Engineer: The target is a type II toxin-antitoxin system RelE/ParE family toxin from Methanomicrobiales.

Target sequence: MGLYEILVKAGAEKDITRLPYDVVPRILKKIEALSETPIPHGARKVSGTESLYRIRAGDYRIIYEVSHERRQITIVYVRHRHSAYRRL

Starting nanobody, numbered sequentially along its chain: QVQLQESGGGLVQAGGSLRLSCAASGYIASNLRFAWYRQAPGKEREFVAAIQSDGPTHYADSVKGRFTISRDNAKNTVYLQMNSLKPEDTAVYYCAALGIYSGRIYIYWGQGTQVTVSS

Structure prediction before any mutation:
């Protein structure tokens, strides 16, 4: 059967375009792998939600939504796990 | 879909120059960003240079002042001019393209071209 389609929300688009160039290959590889395995080992359900998950890629978290009905993955955010420290 | 083919690698003495080319074929979105990455034996792939769809460029600190990325949109080709080459520049060089269009992400990698810099 076919892979899940990968969609990207505007917020995640901005996050990806602002990534340090050295981390881009790892992030994109993790995102692409979701098309085959929407809920990989190590994925965590986001508390208080029905369809949001997160996975780690080094120091970054990828927040995404899974729709099994539509066979779609929607990337919502790609954020550094220590984003609060960046404001300092 | 886009296919990327690198060329221009080879053996060169330290202090020499090479120009790498990355020819893109297939459907080419005008907003594609191109980058060069390299991988030396036993090391992780590392960033070298990038060029945005509208022209701005970025370079790794290790190559600033020596390497120049450029693009020729009429030929759908991206170049990496490498001057003042050092043995530390020895690696397989990969071209990559990234595009986001209509809420979808497009990621393309070339097969790589070997650059070897002898002392």
């Amino acid at each position: 059967m076919g892979l899940y389609e990968i969609l990207v929300k505007a917020g995640a688009e901005k996050d990806i375009t602002r990534l340090p160039y050295d981390v881009v290959p790892r992030i994109l590889k993790k995102i692409e792998a979701l098309s085959e395995t929407p809920i990989p080992h190590g994925a965590r359900k986001v508390s208080g939600t029905e369809s949001l998950y997160r996975i780690r890629a080094g120091d970054y978290r990828i927040i995404y939504e899974v729709s099994h009905e539509r066979r779609q993955i929607t990337i919502v955010y790609v954020r550094h796990r220590h984003s609060a420290y960046r404001r300092l | 879909q886009v296919q990327l083919q690198e060329s221009g690698g080879g053996l060169v003495q330290a202090g020499g120059s090479l120009r790498l080319s990355c020819a893109a074929s297939g459907y080419i979105a005008s907003n594609l960003r191109f980058a060069w990455y390299r991988q030396a034996p036993g090391k992780e792939r590392e960033f070298v240079a990038a060029i945005q769809s509208d022209g701005p460029t970025h370079y790794a600190d290790s190559v600033k002042g020596r390497f120049t990325i450029s693009r020729d949109n009429a030929k759908n080709t991206v170049y990496l001019q490498m001057n003042s080459l050092k043995p530390e520049d020895t690696a397989v060089y990969y071209c990559a393209a990234l595009g986001i269009y209509s809420g979808r992400i497009y990621i393309y990698w070339g097969q790589g071209t070997q650059v070897t810099v002898s002392s």

Analyst: The structures and binding changes discussed here are a computational model's predictions, not experimental observations.

Engineer: What does Arg33Lys do in the binder's CDR1?

Analyst: It is predicted to weaken binding sharply. Arg33 rests against target Thr17, whereas the lysine mutant cannot be placed reliably on the target. The charge is preserved, and that lone contact doesn't explain so large a drop. The starting design remains the current lead.

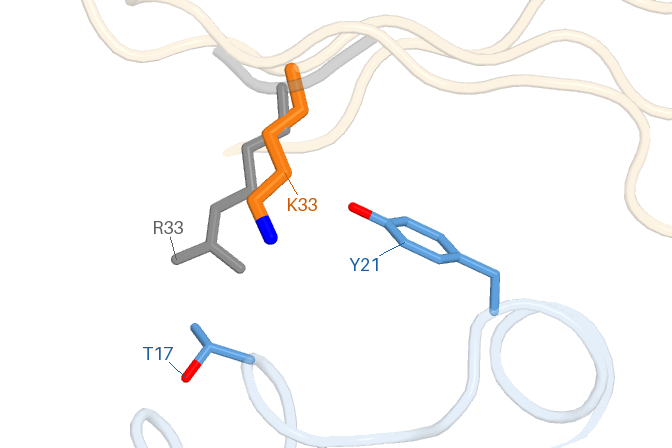
Binder Arg33Lys near target Thr17 and Tyr21, with the old side chain gray, the new one orange and target residues blue. Each close-up shows one of several predicted models, with close polar atoms joined by dashes; only those that persist from model to model count as bonds in the text.

Engineer: What about Ile100Met and Ile105Tyr together in CDR3?

Analyst: This mutant is more likely to bind, by the model, and becomes the current lead. Met100 keeps the contact with target Glu13 and adds Val8. Tyr105 keeps target Ile16 and trades Val8 for Glu13 and Leu28. Elsewhere, binder Arg104 loses its salt bridge to target Glu5. The longer side chains may cover this largely hydrophobic patch better, but neither can be credited separately.

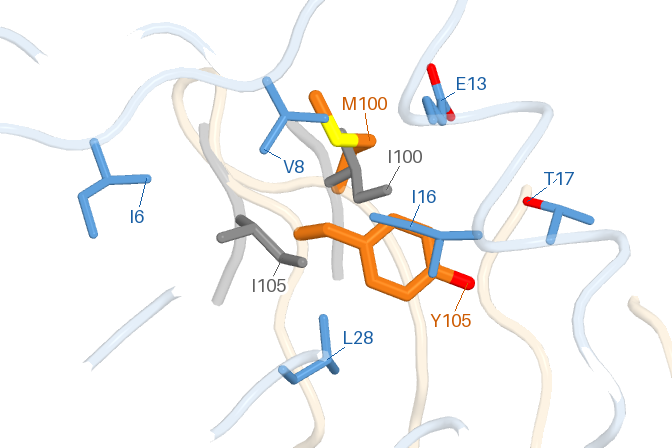
Binder Ile100Met and Ile105Tyr with target Val8, Glu13, Ile16 and Leu28.

Engineer: And Met100Phe on that background?

Analyst: It is predicted to weaken binding, so methionine stays. The ring adds target Ile16 to Val8 and Glu13, but binder Tyr105 loses target Glu13, and binder Phe47 loses a backbone hydrogen bond to target Asp22. Fitting the ring here may disturb other contacts.

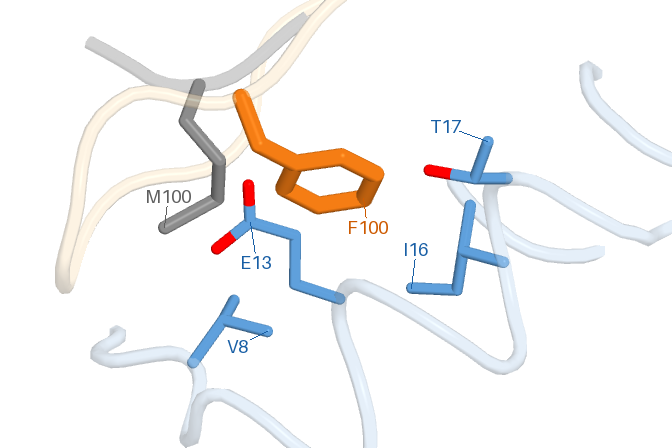
Binder Met100Phe with target Val8, Glu13 and Ile16.

Engineer: How does Ile107Tyr fare, further along CDR3?

Analyst: It is predicted to strengthen binding and joins the current lead. Isoleucine touches only target Leu28, while tyrosine also reaches Pro25, Lys29 and Glu32. Binder Leu98 gains target Pro25 and Leu28 too. A ring with a polar tip plausibly suits this helix, where hydrophobic residues border charged ones.

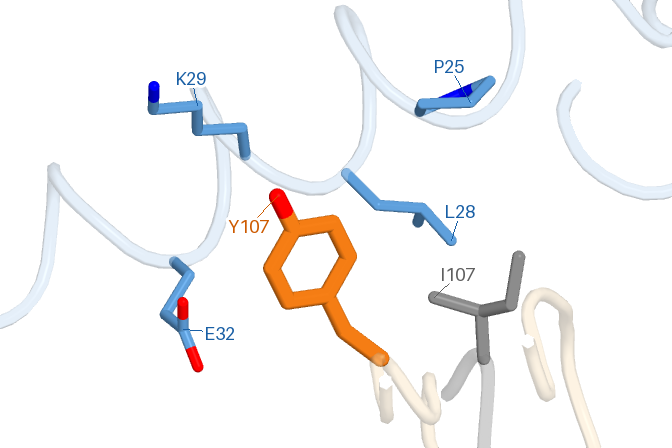
Binder Ile107Tyr with target Pro25, Leu28, Lys29 and Glu32.

Engineer: What happens with Gly103Ser in the same loop?

Analyst: By the model, the mutant is far less likely to bind, so glycine stays. Gly103 only grazes target Val8 and Glu13 in the current lead, though in the starting design it forms a backbone hydrogen bond with Val8. Serine yields no dependable complex. The loop may need glycine's small size or flexibility to lie against the target strand.

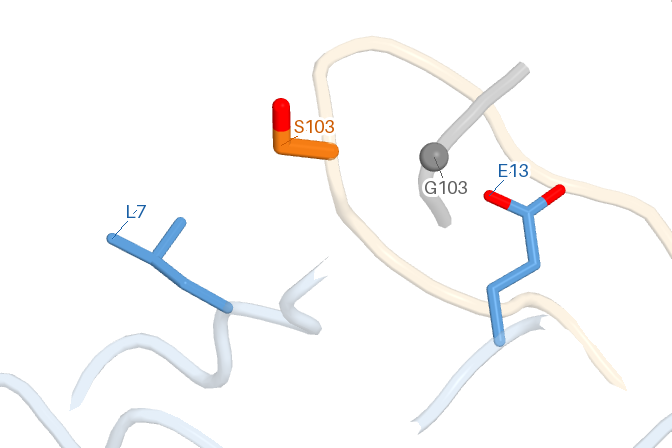
Binder Gly103Ser with target Leu7 and Glu13.

Engineer: And Tyr107Phe, which removes the hydroxyl?

Analyst: That is predicted to weaken binding greatly, and tyrosine is kept. Phenylalanine retains target Leu28 but loses Pro25, Lys29 and Glu32, while binder Leu98 also loses its packing on that helix. The hydroxyl may help seat the ring, though no specific hydrogen bond accounts for this.

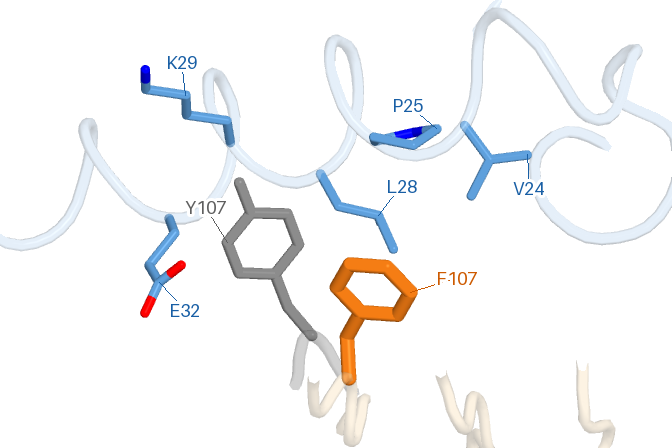
Binder Tyr107Phe with target Pro25, Leu28, Lys29 and Glu32.

Engineer: What does Met100Phe do with Tyr107 present?

Analyst: Here it is predicted to strengthen binding, and it enters the current lead. Both side chains touch target Val8, Glu13 and Ile16, so the rigid ring may fill the same site better. Binder Arg104 gains target Leu7, and binder Tyr105 gains target Val8. Only position 107 distinguishes this from the earlier Phe100 mutant, so the substitution's value depends on its background.

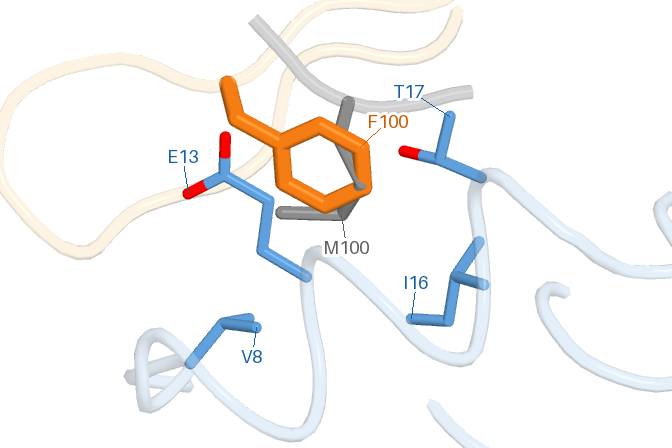
Binder Met100Phe with target Val8, Glu13, Ile16 and Thr17.

Engineer: Back in CDR1, what about Arg33Asn?

Analyst: Predicted binding is essentially unchanged, and Arg33 stays. Arginine hydrogen-bonds to the backbone of target Thr17 and leans on Tyr21, while asparagine makes no lasting contact. Those arginine contacts therefore seem dispensable.

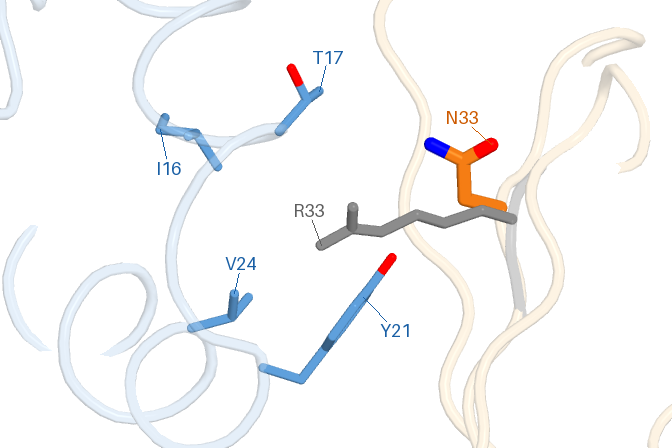
Binder Arg33Asn with target Thr17 and Tyr21.

Engineer: How about Phe100Arg in CDR3?

Analyst: The mutant is much less likely to bind, by the model, so Phe100 remains. The ring's packing against target Val8, Glu13 and Ile16 gives way to an uncertain binding arrangement. Although Glu13 offers an opposite charge, the valine and isoleucine probably make this a poor site for arginine.

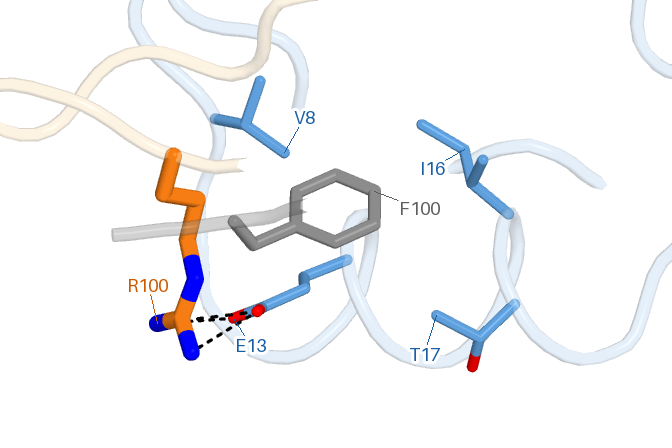
Binder Phe100Arg with target Val8, Glu13 and Ile16.

Engineer: And Arg33Ser?

Analyst: The model finds it about as likely to bind, and the current lead stands. Serine gives up target Thr17 and Tyr21 with no steady replacement. Two small polar residues are now tolerated here, which leaves the lysine result unexplained.

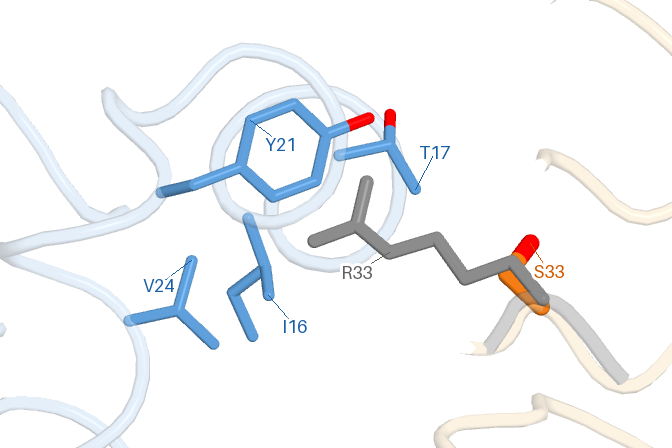
Binder Arg33Ser with target Thr17 and Tyr21.

Engineer: What does Tyr107Met do?

Analyst: It is predicted to weaken binding severely and is not kept. In the current lead, Tyr107 touches only target Leu28, as does methionine, although binder Leu98 loses its own contact with that residue. The contacts hardly explain the size of the drop, but tyrosine may support neighboring packing, since phenylalanine also unsettles Leu98.

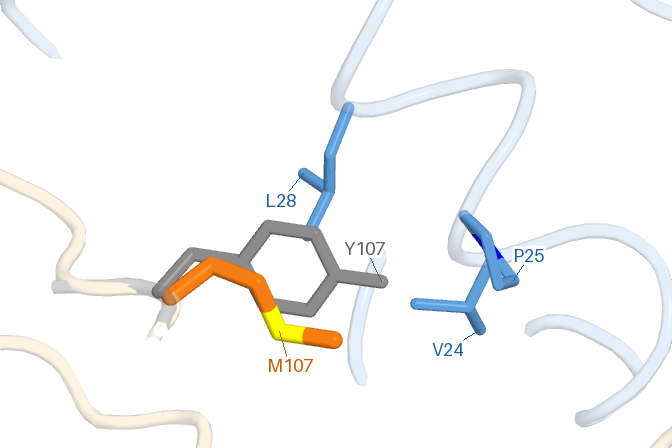
Binder Tyr107Met with target Val24, Pro25 and Leu28.

Engineer: What about His58Lys in CDR2 together with Tyr105Ile?

Analyst: The pair leaves predicted binding about the same and is not carried forward. Lys58 lies against target Tyr21, as histidine does. Tyr105 covers target Ile6, Val8, Leu28 and Ile31, whereas isoleucine retains only Val8.

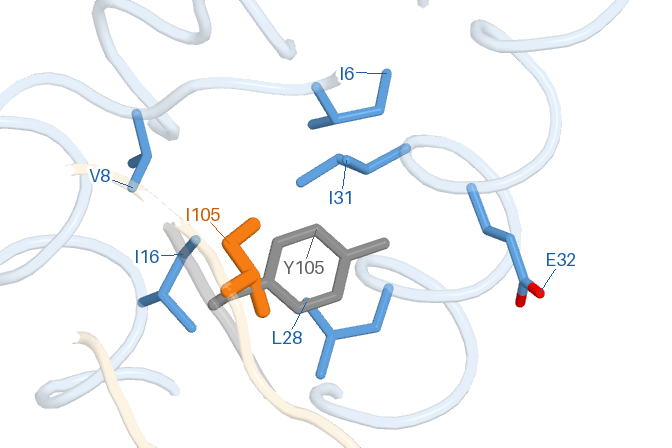
Binder Tyr105Ile with target Ile6, Val8, Leu28 and Ile31.

Engineer: And Tyr105Ile alone?

Analyst: No appreciable change in binding is predicted, so Tyr105 stays. Isoleucine holds target Val8 and Leu28 while losing Ile6 and Ile31. With binder Phe100 and Tyr107 present, a smaller hydrophobic side chain appears sufficient.

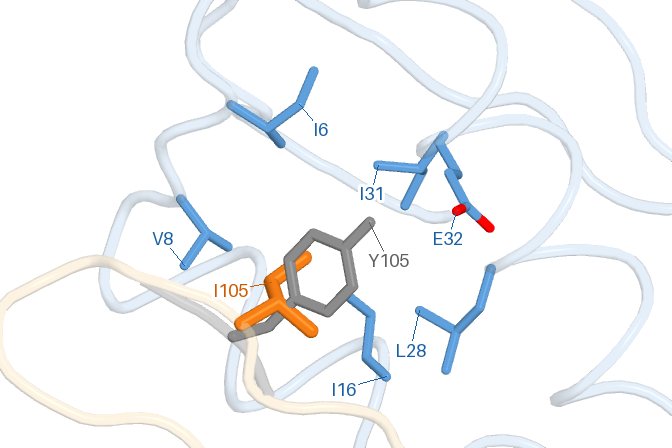
Binder Tyr105Ile with target Ile6, Val8, Leu28 and Ile31.

Engineer: How do Asp54Asn and His58Lys fare together in CDR2?

Analyst: This mutant is about equally likely to bind, by the model, and neither substitution is kept. Position 54 has no persistent target contact either way. Lys58 maintains packing against target Tyr21, perhaps through its hydrocarbon stem, while binder Gln52 loses its hydrogen bond to that tyrosine at no evident cost.

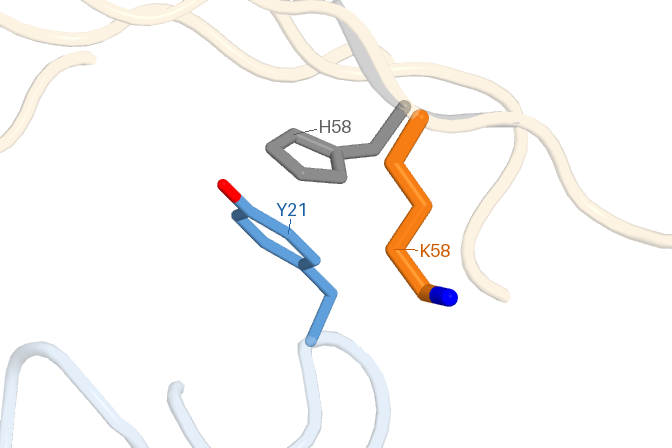
Binder His58Lys with target Tyr21.

Engineer: What about Ile28Gly in CDR1 with Gln52Glu in CDR2?

Analyst: Together they are predicted to weaken binding, so the current lead holds. Binder position 28 makes no stable target contact before or after, and Glu52 preserves the hydrogen bond to target Tyr21. Other contacts shift, with binder Arg104 and Tyr105 losing target Leu7 and Val8, respectively. Glycine might loosen CDR1, or the new charge might be unfavorable, but the effects cannot be separated.

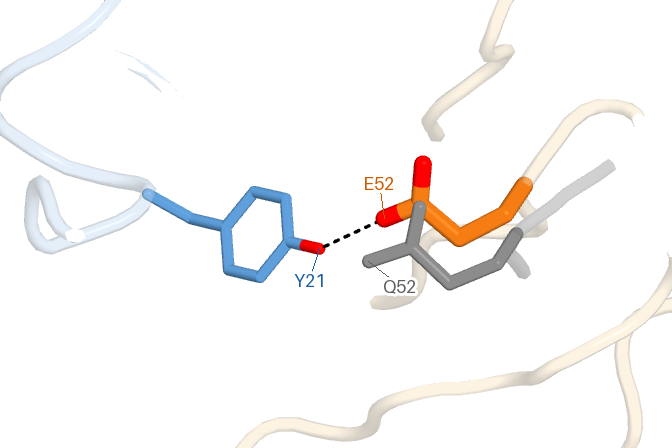
Binder Gln52Glu with target Tyr21.

Engineer: What happens with Leu98Phe in CDR3?

Analyst: By the model, it is far less likely to bind, and leucine stays. Leu98 sits against target Leu28, while phenylalanine meets Tyr21 and Val24 instead. Binder Arg33 and Gln52 both lose target Tyr21, suggesting that the larger ring crowds this area.

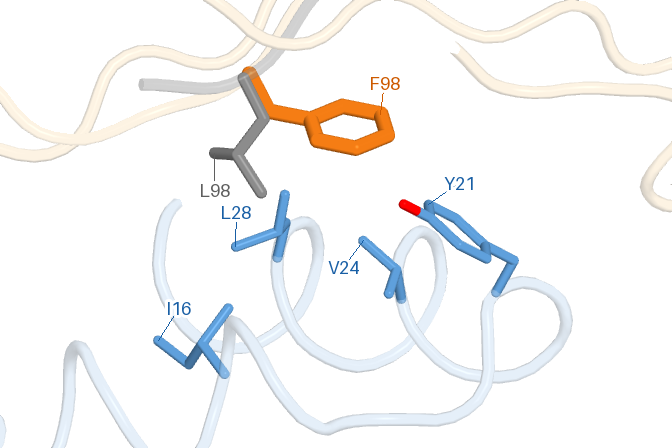
Binder Leu98Phe with target Tyr21, Val24 and Leu28.

Engineer: And Arg33Asn combined with Tyr105Ile?

Analyst: Predicted binding holds roughly level, and the current lead is retained. Asn33 gives up target Thr17 and Tyr21, while Ile105 keeps only target Val8 and Leu28. Losses tolerated separately appear tolerable together.

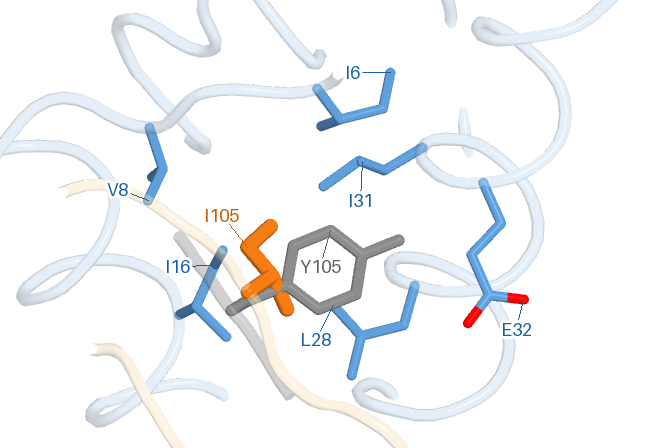
Binder Tyr105Ile with target Ile6, Val8, Leu28 and Ile31.

Engineer: What about Arg33Asn with His58Lys?

Analyst: The model predicts much the same binding, so neither is adopted. Asn33 loses arginine's contacts and binder Gln52 loses its hydrogen bond to target Tyr21, but Lys58 still touches that ring. Packing around it may matter more than this hydrogen bond.

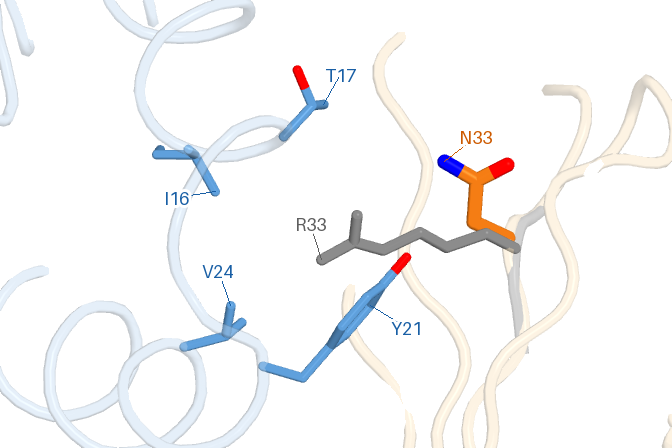
Binder Arg33Asn with target Thr17 and Tyr21.

Engineer: Which design comes out best overall?

Analyst: The one carrying Ile100Phe, Ile105Tyr and Ile107Tyr. By the model, it is far more likely to bind than the starting nanobody, and its interface is predicted with confidence.

Final sequence: QVQLQESGGGLVQAGGSLRLSCAASGYIASNLRFAWYRQAPGKEREFVAAIQSDGPTHYADSVKGRFTISRDNAKNTVYLQMNSLKPEDTAVYYCAALGFYSGRYYYYWGQGTQVTVSS

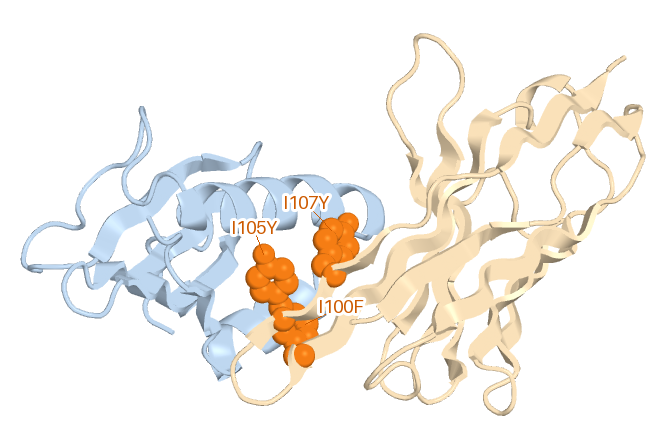
The final complex, with the target pale blue, the binder pale orange and side chains that differ from the start as orange spheres.

Engineer: So what does this target want from a binder?

Analyst: The predictions favor a CDR3 that covers the hydrophobic surface between the target's strand and helices. Binder position 107 prefers tyrosine against target Leu28, supported by leucine at binder position 98. With Tyr107 in place, position 100 prefers phenylalanine against target Val8, Glu13 and Ile16. Binder Gly103 pairs backbones with target Val8, and binder position 105 accepts tyrosine or isoleucine.

The binder's framework residues Tyr37, Arg45, Phe47 and Trp109 cover target Tyr21, Asp22 and Pro25, and binder Arg104 forms a salt bridge with target Glu5, though no substitution tests these. Binder position 33 tolerates asparagine or serine, and 58 tolerates lysine in the combinations tried.

The predictions argue against the binder carrying lysine at 33, phenylalanine at 98, arginine at 100, serine at 103, phenylalanine or methionine at 107, or Gly28 together with Glu52.